# Nanobody substitutions against a Chloroflexota ester cyclase

The target is an ester cyclase from a Chloroflexota bacterium, and the sequence used may be just one domain of the protein.

Target: MKKPIEDNLHLNVNVLDAYLYYALHSYPMASHEGDQHMRESTWETNKVLLLQLFEQAIHRGNLAIVDEIFSNDFLDHSTPGQPAGPQGVKDYFISIRTGFPDMRVAIDDIIAEGDRVVVRTTWHGTHQGTYEGVPPTGRQAARTLIQIFRIRDGRIVEEWNEGGGLLDSVQKDSR

Starting nanobody (VHH): DVQLQASGGGSVQAGGSLRLSCVASQNIFSKALSGWYRQVPGSQRERVALILLDRTAYAGSVEGRFTISRDNAKNSIYLQMNNLKPEDSAVYYCRAVFPREYWGQGTQVTVSS

The two are predicted to dock like this:
Amino acid sequence: MKKPIEDNLHLNVNVLDAYLYYALHSYPMASHEGDQHMRESTWETNKVLLLQLFEQAIHRGNLAIVDEIFSNDFLDHSTPGQPAGPQGVKDYFISIRTGFPDMRVAIDDIIAEGDRVVVRTTWHGTHQGTYEGVPPTGRQAARTLIQIFRIRDGRIVEEWNEGGGLLDSVQKDSR
Amino acid sequence: DVQLQASGGGSVQAGGSLRLSCVASQNIFSKALSGWYRQVPGSQRERVALILLDRTAYAGSVEGRFTISRDNAKNSIYLQMNNLKPEDSAVYYCRAVFPREYWGQGTQVTVSS
Repeated sequence: MKKPIEDNLHLNVNVLDAYLYYALHSYPMASHEGDQHMRESTWETNKVLLLQLFEQAIHRGNLAIVDEIFSNDFLDHSTPGQPAGPQGVKDYFISIRTGFPDMRVAIDDIIAEGDRVVVRTTWHGTHQGTYEGVPPTGRQAARTLIQIFRIRDGRIVEEWNEGGGLLDSVQKDSR
Repeated sequence: DVQLQASGGGSVQAGGSLRLSCVASQNIFSKALSGWYRQVPGSQRERVALILLDRTAYAGSVEGRFTISRDNAKNSIYLQMNNLKPEDSAVYYCRAVFPREYWGQGTQVTVSS
């Protein structure tokens, strides 16, 4: 019953409950001052930023979080044509929520090292609005995504990502 | 930037109660991973109680006796400590994480047997 949860939050339980359980039952905080404590604190801070991003922007529709945690110079290197800065990110989340108003993101892994966080996520929603020019089909959509974020001074400055398209699963489900 | 001020410590006899408060200079607890931690001199700081959004978690040694709560209107979190034991004696610190780590100054809790 008291077995620690893995450092990566990839359980099917409520992500917040799993993270709190892990945070509470992880190893003792670093005992020496200086570099080790600063590194561990930075990793925890960076993970909380990503938890808040998905919870606020996707699950709760609070896009103001994007202005709080993204740099004005933010670049998504994997999305050519997306405007730099927070507005491009907000437009992307608006498009997702328009196409899939019930979209949920499960965090399968979250790994922090240095100034980077890697998240592996599974996205689920119902195609109920126009998305990427395709009218709603009413079908379930799912994808997996791996995102790498670089964080400087408490703000996300860069992203790289790889994963499947949401409309790919809609075509598969239509069969 | 953001300042956290912890208060409410003191001396009580075993079986007694105390309520700790932590006030932030800005609205931070609504989004932060927040909580109470304690440290006895010569030991590592241990996690006591955590709150994130509408969820809470407690160390086994305090579950059922301690309650963490948050009042966003007052920019505060609290720790209600009931049925205190001598082993609960420590300096208690509040912490908030978002967008960075913030610590309050400690408040001493001393429980005499």

The site was mostly helical. It combined hydrophobic target side chains (L16, L20, L24, V48, L49) with acidic ones (D17, E44, E55, E68) and took in a loop around M29. Residues are numbered sequentially along each chain, without an antibody numbering scheme.

All structures and binding effects here were computed, and none was measured. Each mutant was made from, and compared with, the baseline, meaning the best design up to that point.

## 1. A59L

A59L, in CDR2, made no real difference to predicted binding. Alanine only grazed target L24, and the larger leucine did no more, so the baseline stayed.

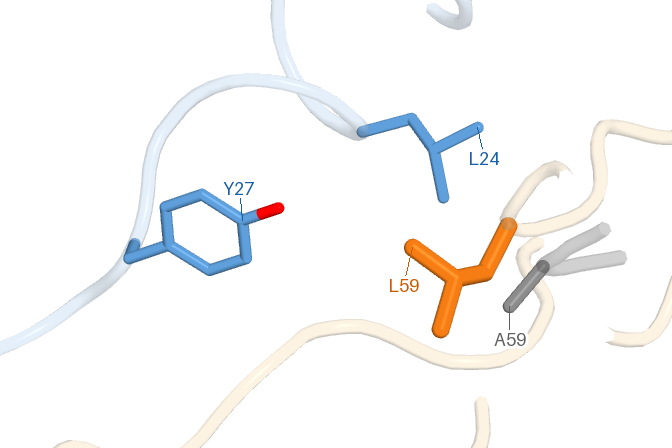
A59L beside target L24 and Y27, with the old side chain gray, the new one orange and target residues blue. Throughout, dashed lines are the polar contacts of just the one model drawn; the text goes by what most predictions agree on, which may be fewer bonds.

## 2. Y58L and R95K

With Y58L in CDR2 and R95K in CDR3, the nanobody was predicted to bind much more weakly. Y58 had only brushed target L24, whereas R95 had formed a salt bridge with target E44. Lysine keeps the charge but lacks arginine's reach and broad hydrogen-bonding group. That may have mattered, but the mutant could not be placed reliably on the target, and neither substitution was tested alone.

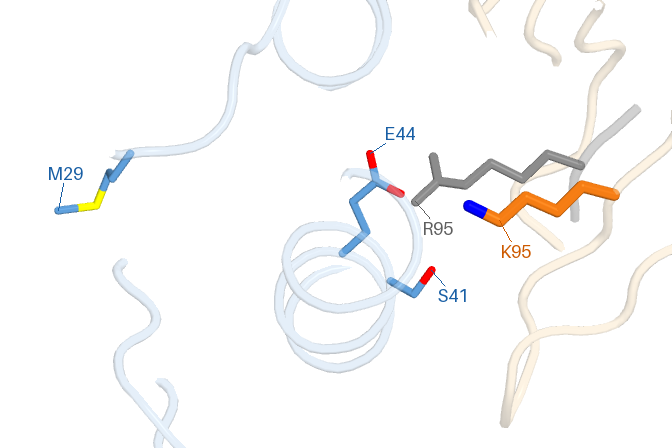
R95K with target M29, S41 and E44.

## 3. T56V

The CDR2 substitution T56V came out level in the prediction. Threonine and valine are similar in shape, and both sat at the fringe of target L20, so the hydroxyl appeared dispensable. The baseline was unchanged.

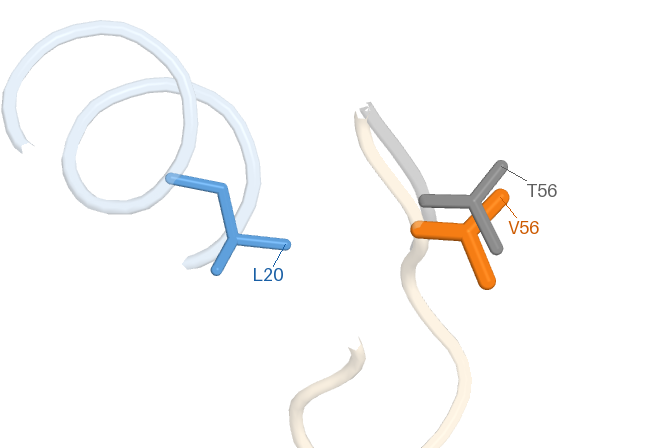
T56V next to target L20.

## 4. V97A

V97A, in CDR3, was predicted to bind more tightly. Valine had rested against target T45, while alanine made only light contact with T45 and V48. Elsewhere, framework R47 gained contact with target M29. A smaller side chain may have let the nanobody settle differently, though the contacts gave no clear explanation. This mutant became the baseline.

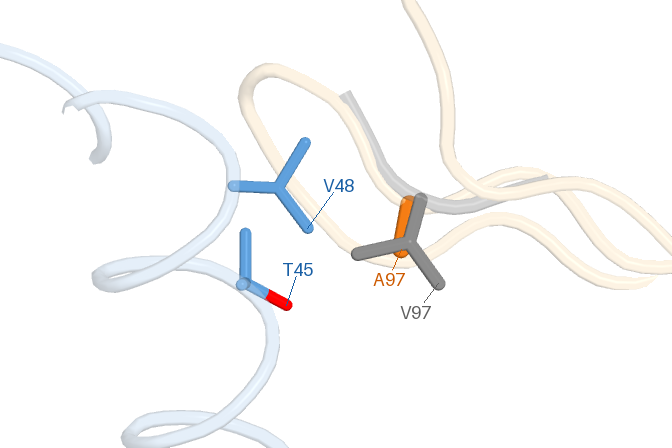
V97A with target T45 and V48.

## 5. L52F and P99K

L52F in CDR2, together with P99K in CDR3, came out ahead in the prediction. L52 had lain against target L16, Y19 and L20. Phenylalanine gave up Y19 but reached V48, L51 and Q52, its ring spanning a largely hydrophobic surface.

P99 had hardly engaged the target. Lysine lay along target E68 and G154 and hydrogen-bonded to the E68 backbone, although it also came near the like charge of target R155. Either substitution could have supplied the gain, and both were carried forward.

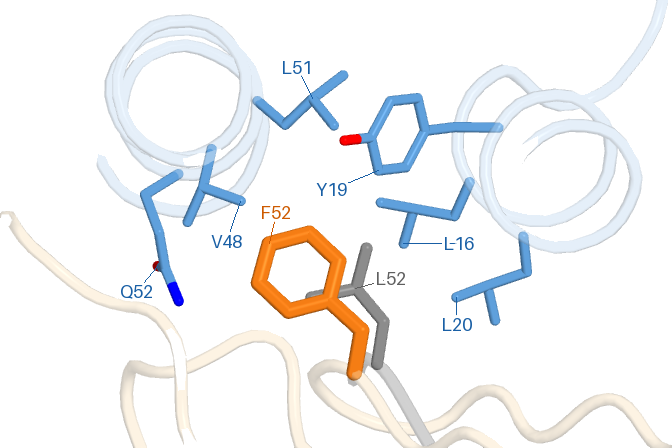
L52F among target L16, Y19, L20, V48, L51 and Q52.

## 6. S30D and K99T

The calculation disfavored S30D in CDR1 combined with K99T. Position 30 remained marginal to target Q52 as either residue. The short threonine lost lysine's hydrogen bond and contact with target E68, and neighboring F98 lost E68 too. That made K99T the likelier cause, and the pair was dropped.

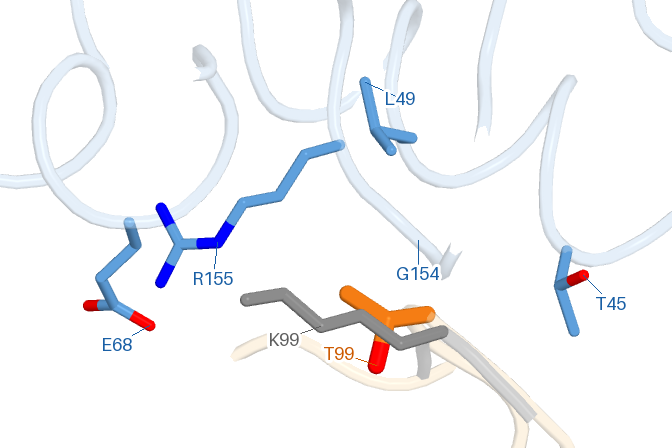
K99T with target T45, L49, E68, G154 and R155.

## 7. K31A and K99R

K31A in CDR1 plus K99R was expected to hurt binding. Alanine kept the backbone hydrogen bond to target Q52 but gave up K31's salt bridge with target E68. Arginine lay against target L49 and G154, still close to R155, without lysine's bond to the E68 backbone. Both substitutions thus removed links to E68, and keeping a positive charge at 99 did not preserve the contact. Neither was kept.

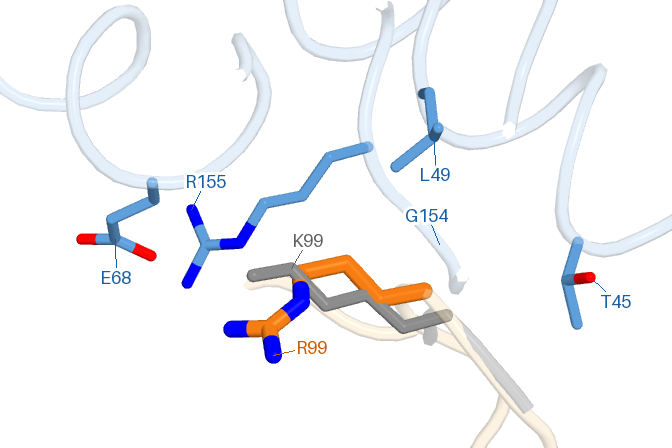
K99R near target L49, E68, G154 and R155.

## 8. A32S and A97V

A32S in CDR1 with the reversion A97V left predicted binding about the same. Serine picked up a faint contact with target Q52, and valine pressed against target T45 and V48, while nanobody F98 and K99 each lost some contact. Since alanine had been favored in mutant 4, its advantage may have depended on the surrounding residues, or serine may have offset its loss. The baseline kept both alanines.

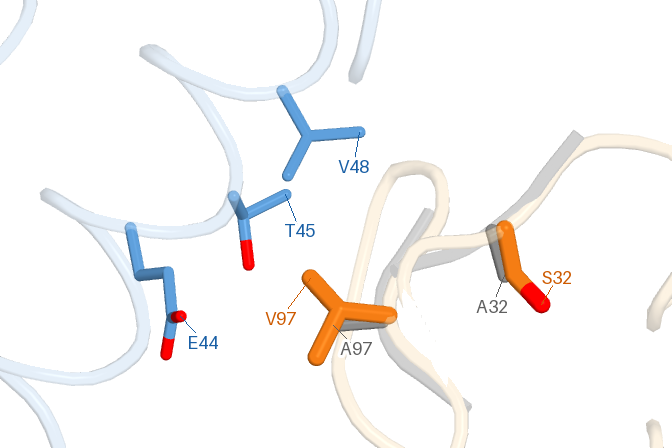
A97V and A32S, with target E44, T45 and V48.

## 9. S34V

S34V, in CDR1, was neutral in the calculation. Neither side chain made lasting contact with the target, so the extra hydrophobic bulk had nothing there to cover. The baseline kept serine.

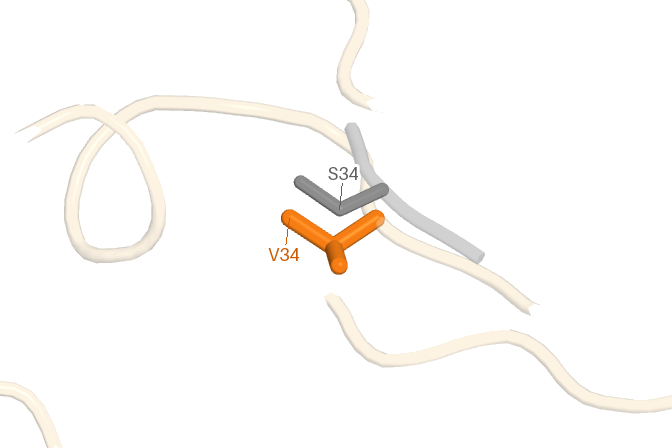
S34V, with no target residue near enough to draw.

## 10. R100K and E101Q

The CDR3 pair R100K and E101Q came out behind in the prediction. Position 100 only skimmed target T45 before and after. E101, however, had hydrogen-bonded to target H37 and S41, and glutamine made neither bond. A carboxylate is a stronger hydrogen-bond acceptor than an amide, which pointed to E101Q as the probable cause. Both were discarded.

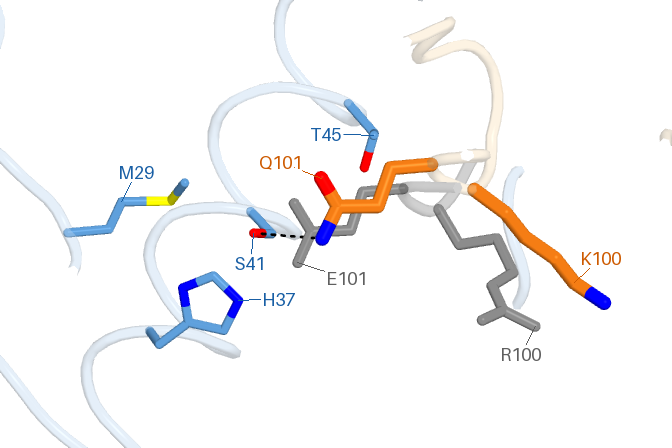
E101Q and R100K with target M29, H37, S41 and T45.

## 11. L53I and A57G

The calculation favored L53I and A57G, both in CDR2. Isoleucine kept leucine's contacts with target L16 and E55 and added Q52. Glycine largely gave up alanine's contact with target L20 and L24, while nanobody L50 lost target A23 and F52 lost target L20.

Isoleucine's branching may have fitted the helical surface better, or glycine may have relaxed the loop, but the contacts did not settle it. The pair joined the baseline.

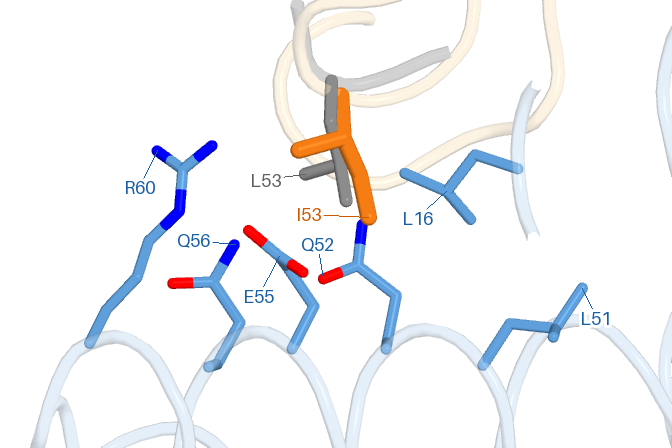
L53I with target L16, Q52, E55 and nearby residues.

## 12. R55H

R55H, in CDR2, was predicted to bind about as tightly as the baseline. Histidine kept the contacts with target N14 and L16 and replaced arginine's salt bridge to D17 with a hydrogen bond. A polar partner for D17 seemed sufficient, though the baseline retained arginine.

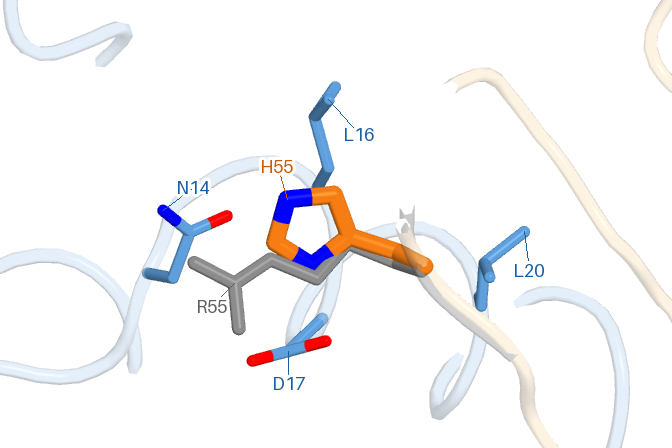
R55H beside target N14, L16, D17 and L20.

## 13. F98M and K99T

F98M with K99T, both in CDR3, came out far behind in the prediction. F98 had covered target L49, E68 and I69, whereas methionine reached only V48 and L49. Threonine kept G154 but again lost E68. The drop was larger than in mutant 6, which also carried K99T, suggesting that a flexible chain was a poor stand-in for the broad ring, although the backgrounds differed. The baseline stood.

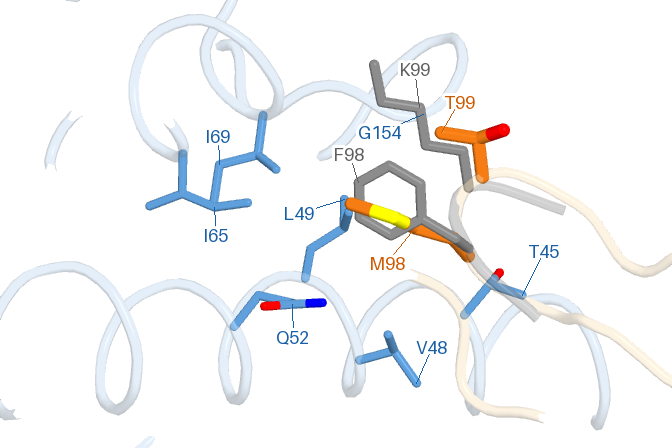
F98M and K99T with target V48, L49, I69, G154 and nearby residues.

## 14. L33K and L50I

L33K in CDR1 and L50I in CDR2 were together expected to hurt binding badly. L33 had sat against target E44 and V48, and L50 against target L20 and L24. The mutant gave no trustworthy binding arrangement, so its contacts could not be read. A charge beside V48 or altered branching against the leucines could each have been responsible. Neither was retained.

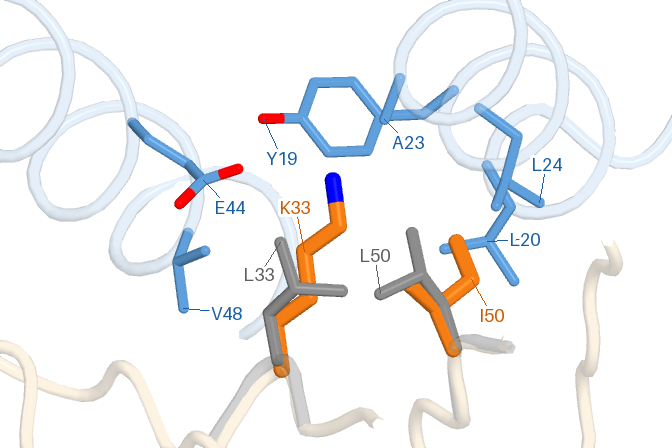
L33K and L50I laid onto the earlier design's pose, with target L20, L24, E44 and V48 among the residues drawn.

## 15. Y58V and K99S

The mutant carrying Y58V and K99S was predicted to bind more weakly. Valine, like tyrosine, stayed at the edge of target L24 and H25. Serine kept G154 but lost the hydrogen bond to target E68, and F98 slipped off E68 as well. The resemblance to mutant 6 implicated position 99, without clearing Y58V. The baseline was kept.

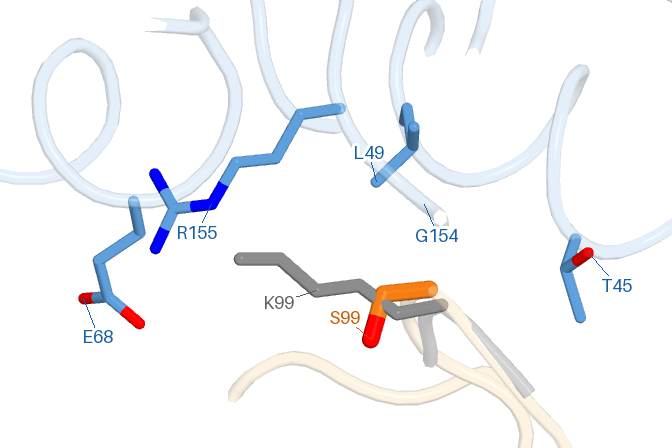
K99S with target T45, L49, E68, G154 and R155.

## 16. L50K and D54Y

The CDR2 pair L50K and D54Y was strongly disfavored by the calculation. Lysine abandoned leucine's contacts with target L20 and L24, as might be expected of a charge facing a greasy patch. Tyrosine escaped D54's proximity to the like-charged target E55 but forfeited its salt bridge with target R60.

The nanobody also shifted: framework Y37 lost target M29, and R47 lost target L24 and its bond to the Y27 backbone. Either substitution could have started this, and neither was kept.

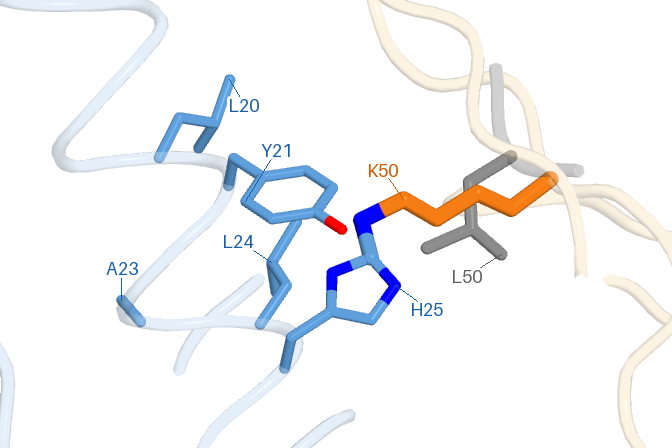
L50K near target L20, Y21, A23, L24 and H25.

## 17. I53L and K99N

The reversion I53L combined with K99N came out behind in the prediction. Leucine held only target E55, losing L16 and Q52, and asparagine held G154 without reaching target E68. Both positions lost contacts, so the result could not establish isoleucine's value alone. I53 and K99 remained.

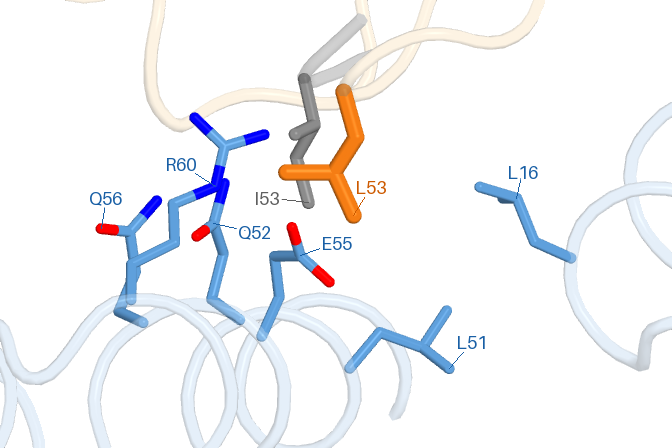
I53L with target L16, Q52, E55 and nearby residues.

## 18. S30N and L50F

S30N with L50F was expected to hurt binding. Asparagine was as peripheral to target Q52 as serine had been. Phenylalanine still met target L20 and L24, but the surroundings rearranged: R47 gained a salt bridge to target E44, Y37 lost target M29, and I53 and R55 both lost target L16. The ring may have been too bulky for the neighboring contacts to survive. The pair was not adopted.

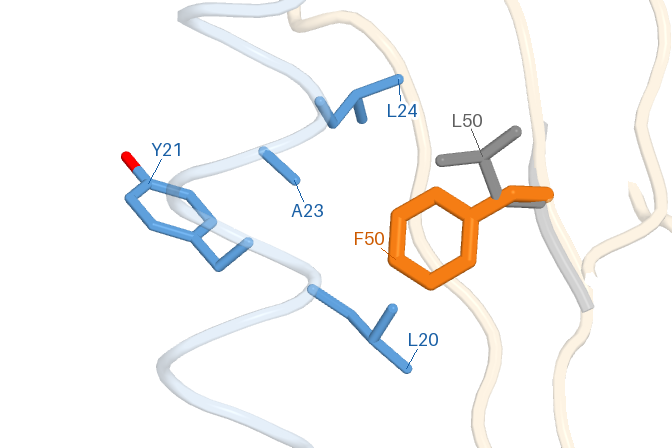
L50F against target L20, Y21, A23 and L24.

## The final design and what the target wants

The best design was mutant 11, carrying L52F, L53I, A57G, V97A and P99K. It was predicted to bind much more tightly than the starting nanobody, with a confidently modelled interface.

Final nanobody: DVQLQASGGGSVQAGGSLRLSCVASQNIFSKALSGWYRQVPGSQRERVALIFIDRTGYAGSVEGRFTISRDNAKNSIYLQMNNLKPEDSAVYYCRAAFKREYWGQGTQVTVSS

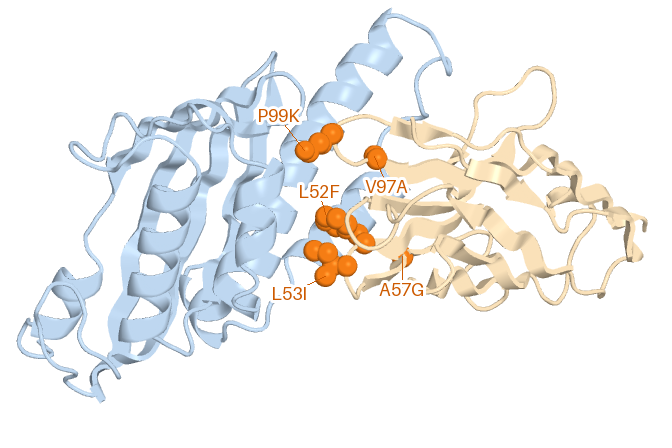
The final complex, with the target pale blue, the nanobody pale orange and side chains that differ from the start as orange spheres.

The predictions favored hydrophobic side chains of particular shapes over the target's helices: leucine at nanobody position 50 against L20 and L24, leucine at 33 against V48, phenylalanine at 52 across L16, V48 and L51, isoleucine at 53 beside L16, and phenylalanine at 98 over L49 and I69. Alanine suited position 97, at least in the context where it was introduced.

Around these, the favored design paired K31 and K99 with target E68, R95 with E44, D54 with R60, and E101 with H37 and S41. Either arginine or histidine at 55 served target D17. Framework Y37, Q44, R45, R47 and W103 held the region around target M29, but were never varied.

Most substitutions came in pairs, so the individual preferences remain inferences. The predictions argued against charge at 33 or 50, reshaping L50, removing the ring at 98 or the carboxylate at 101, and replacing K99, even with arginine. Added hydrophobicity at the peripheral positions 34, 56 and 59 brought no predicted gain.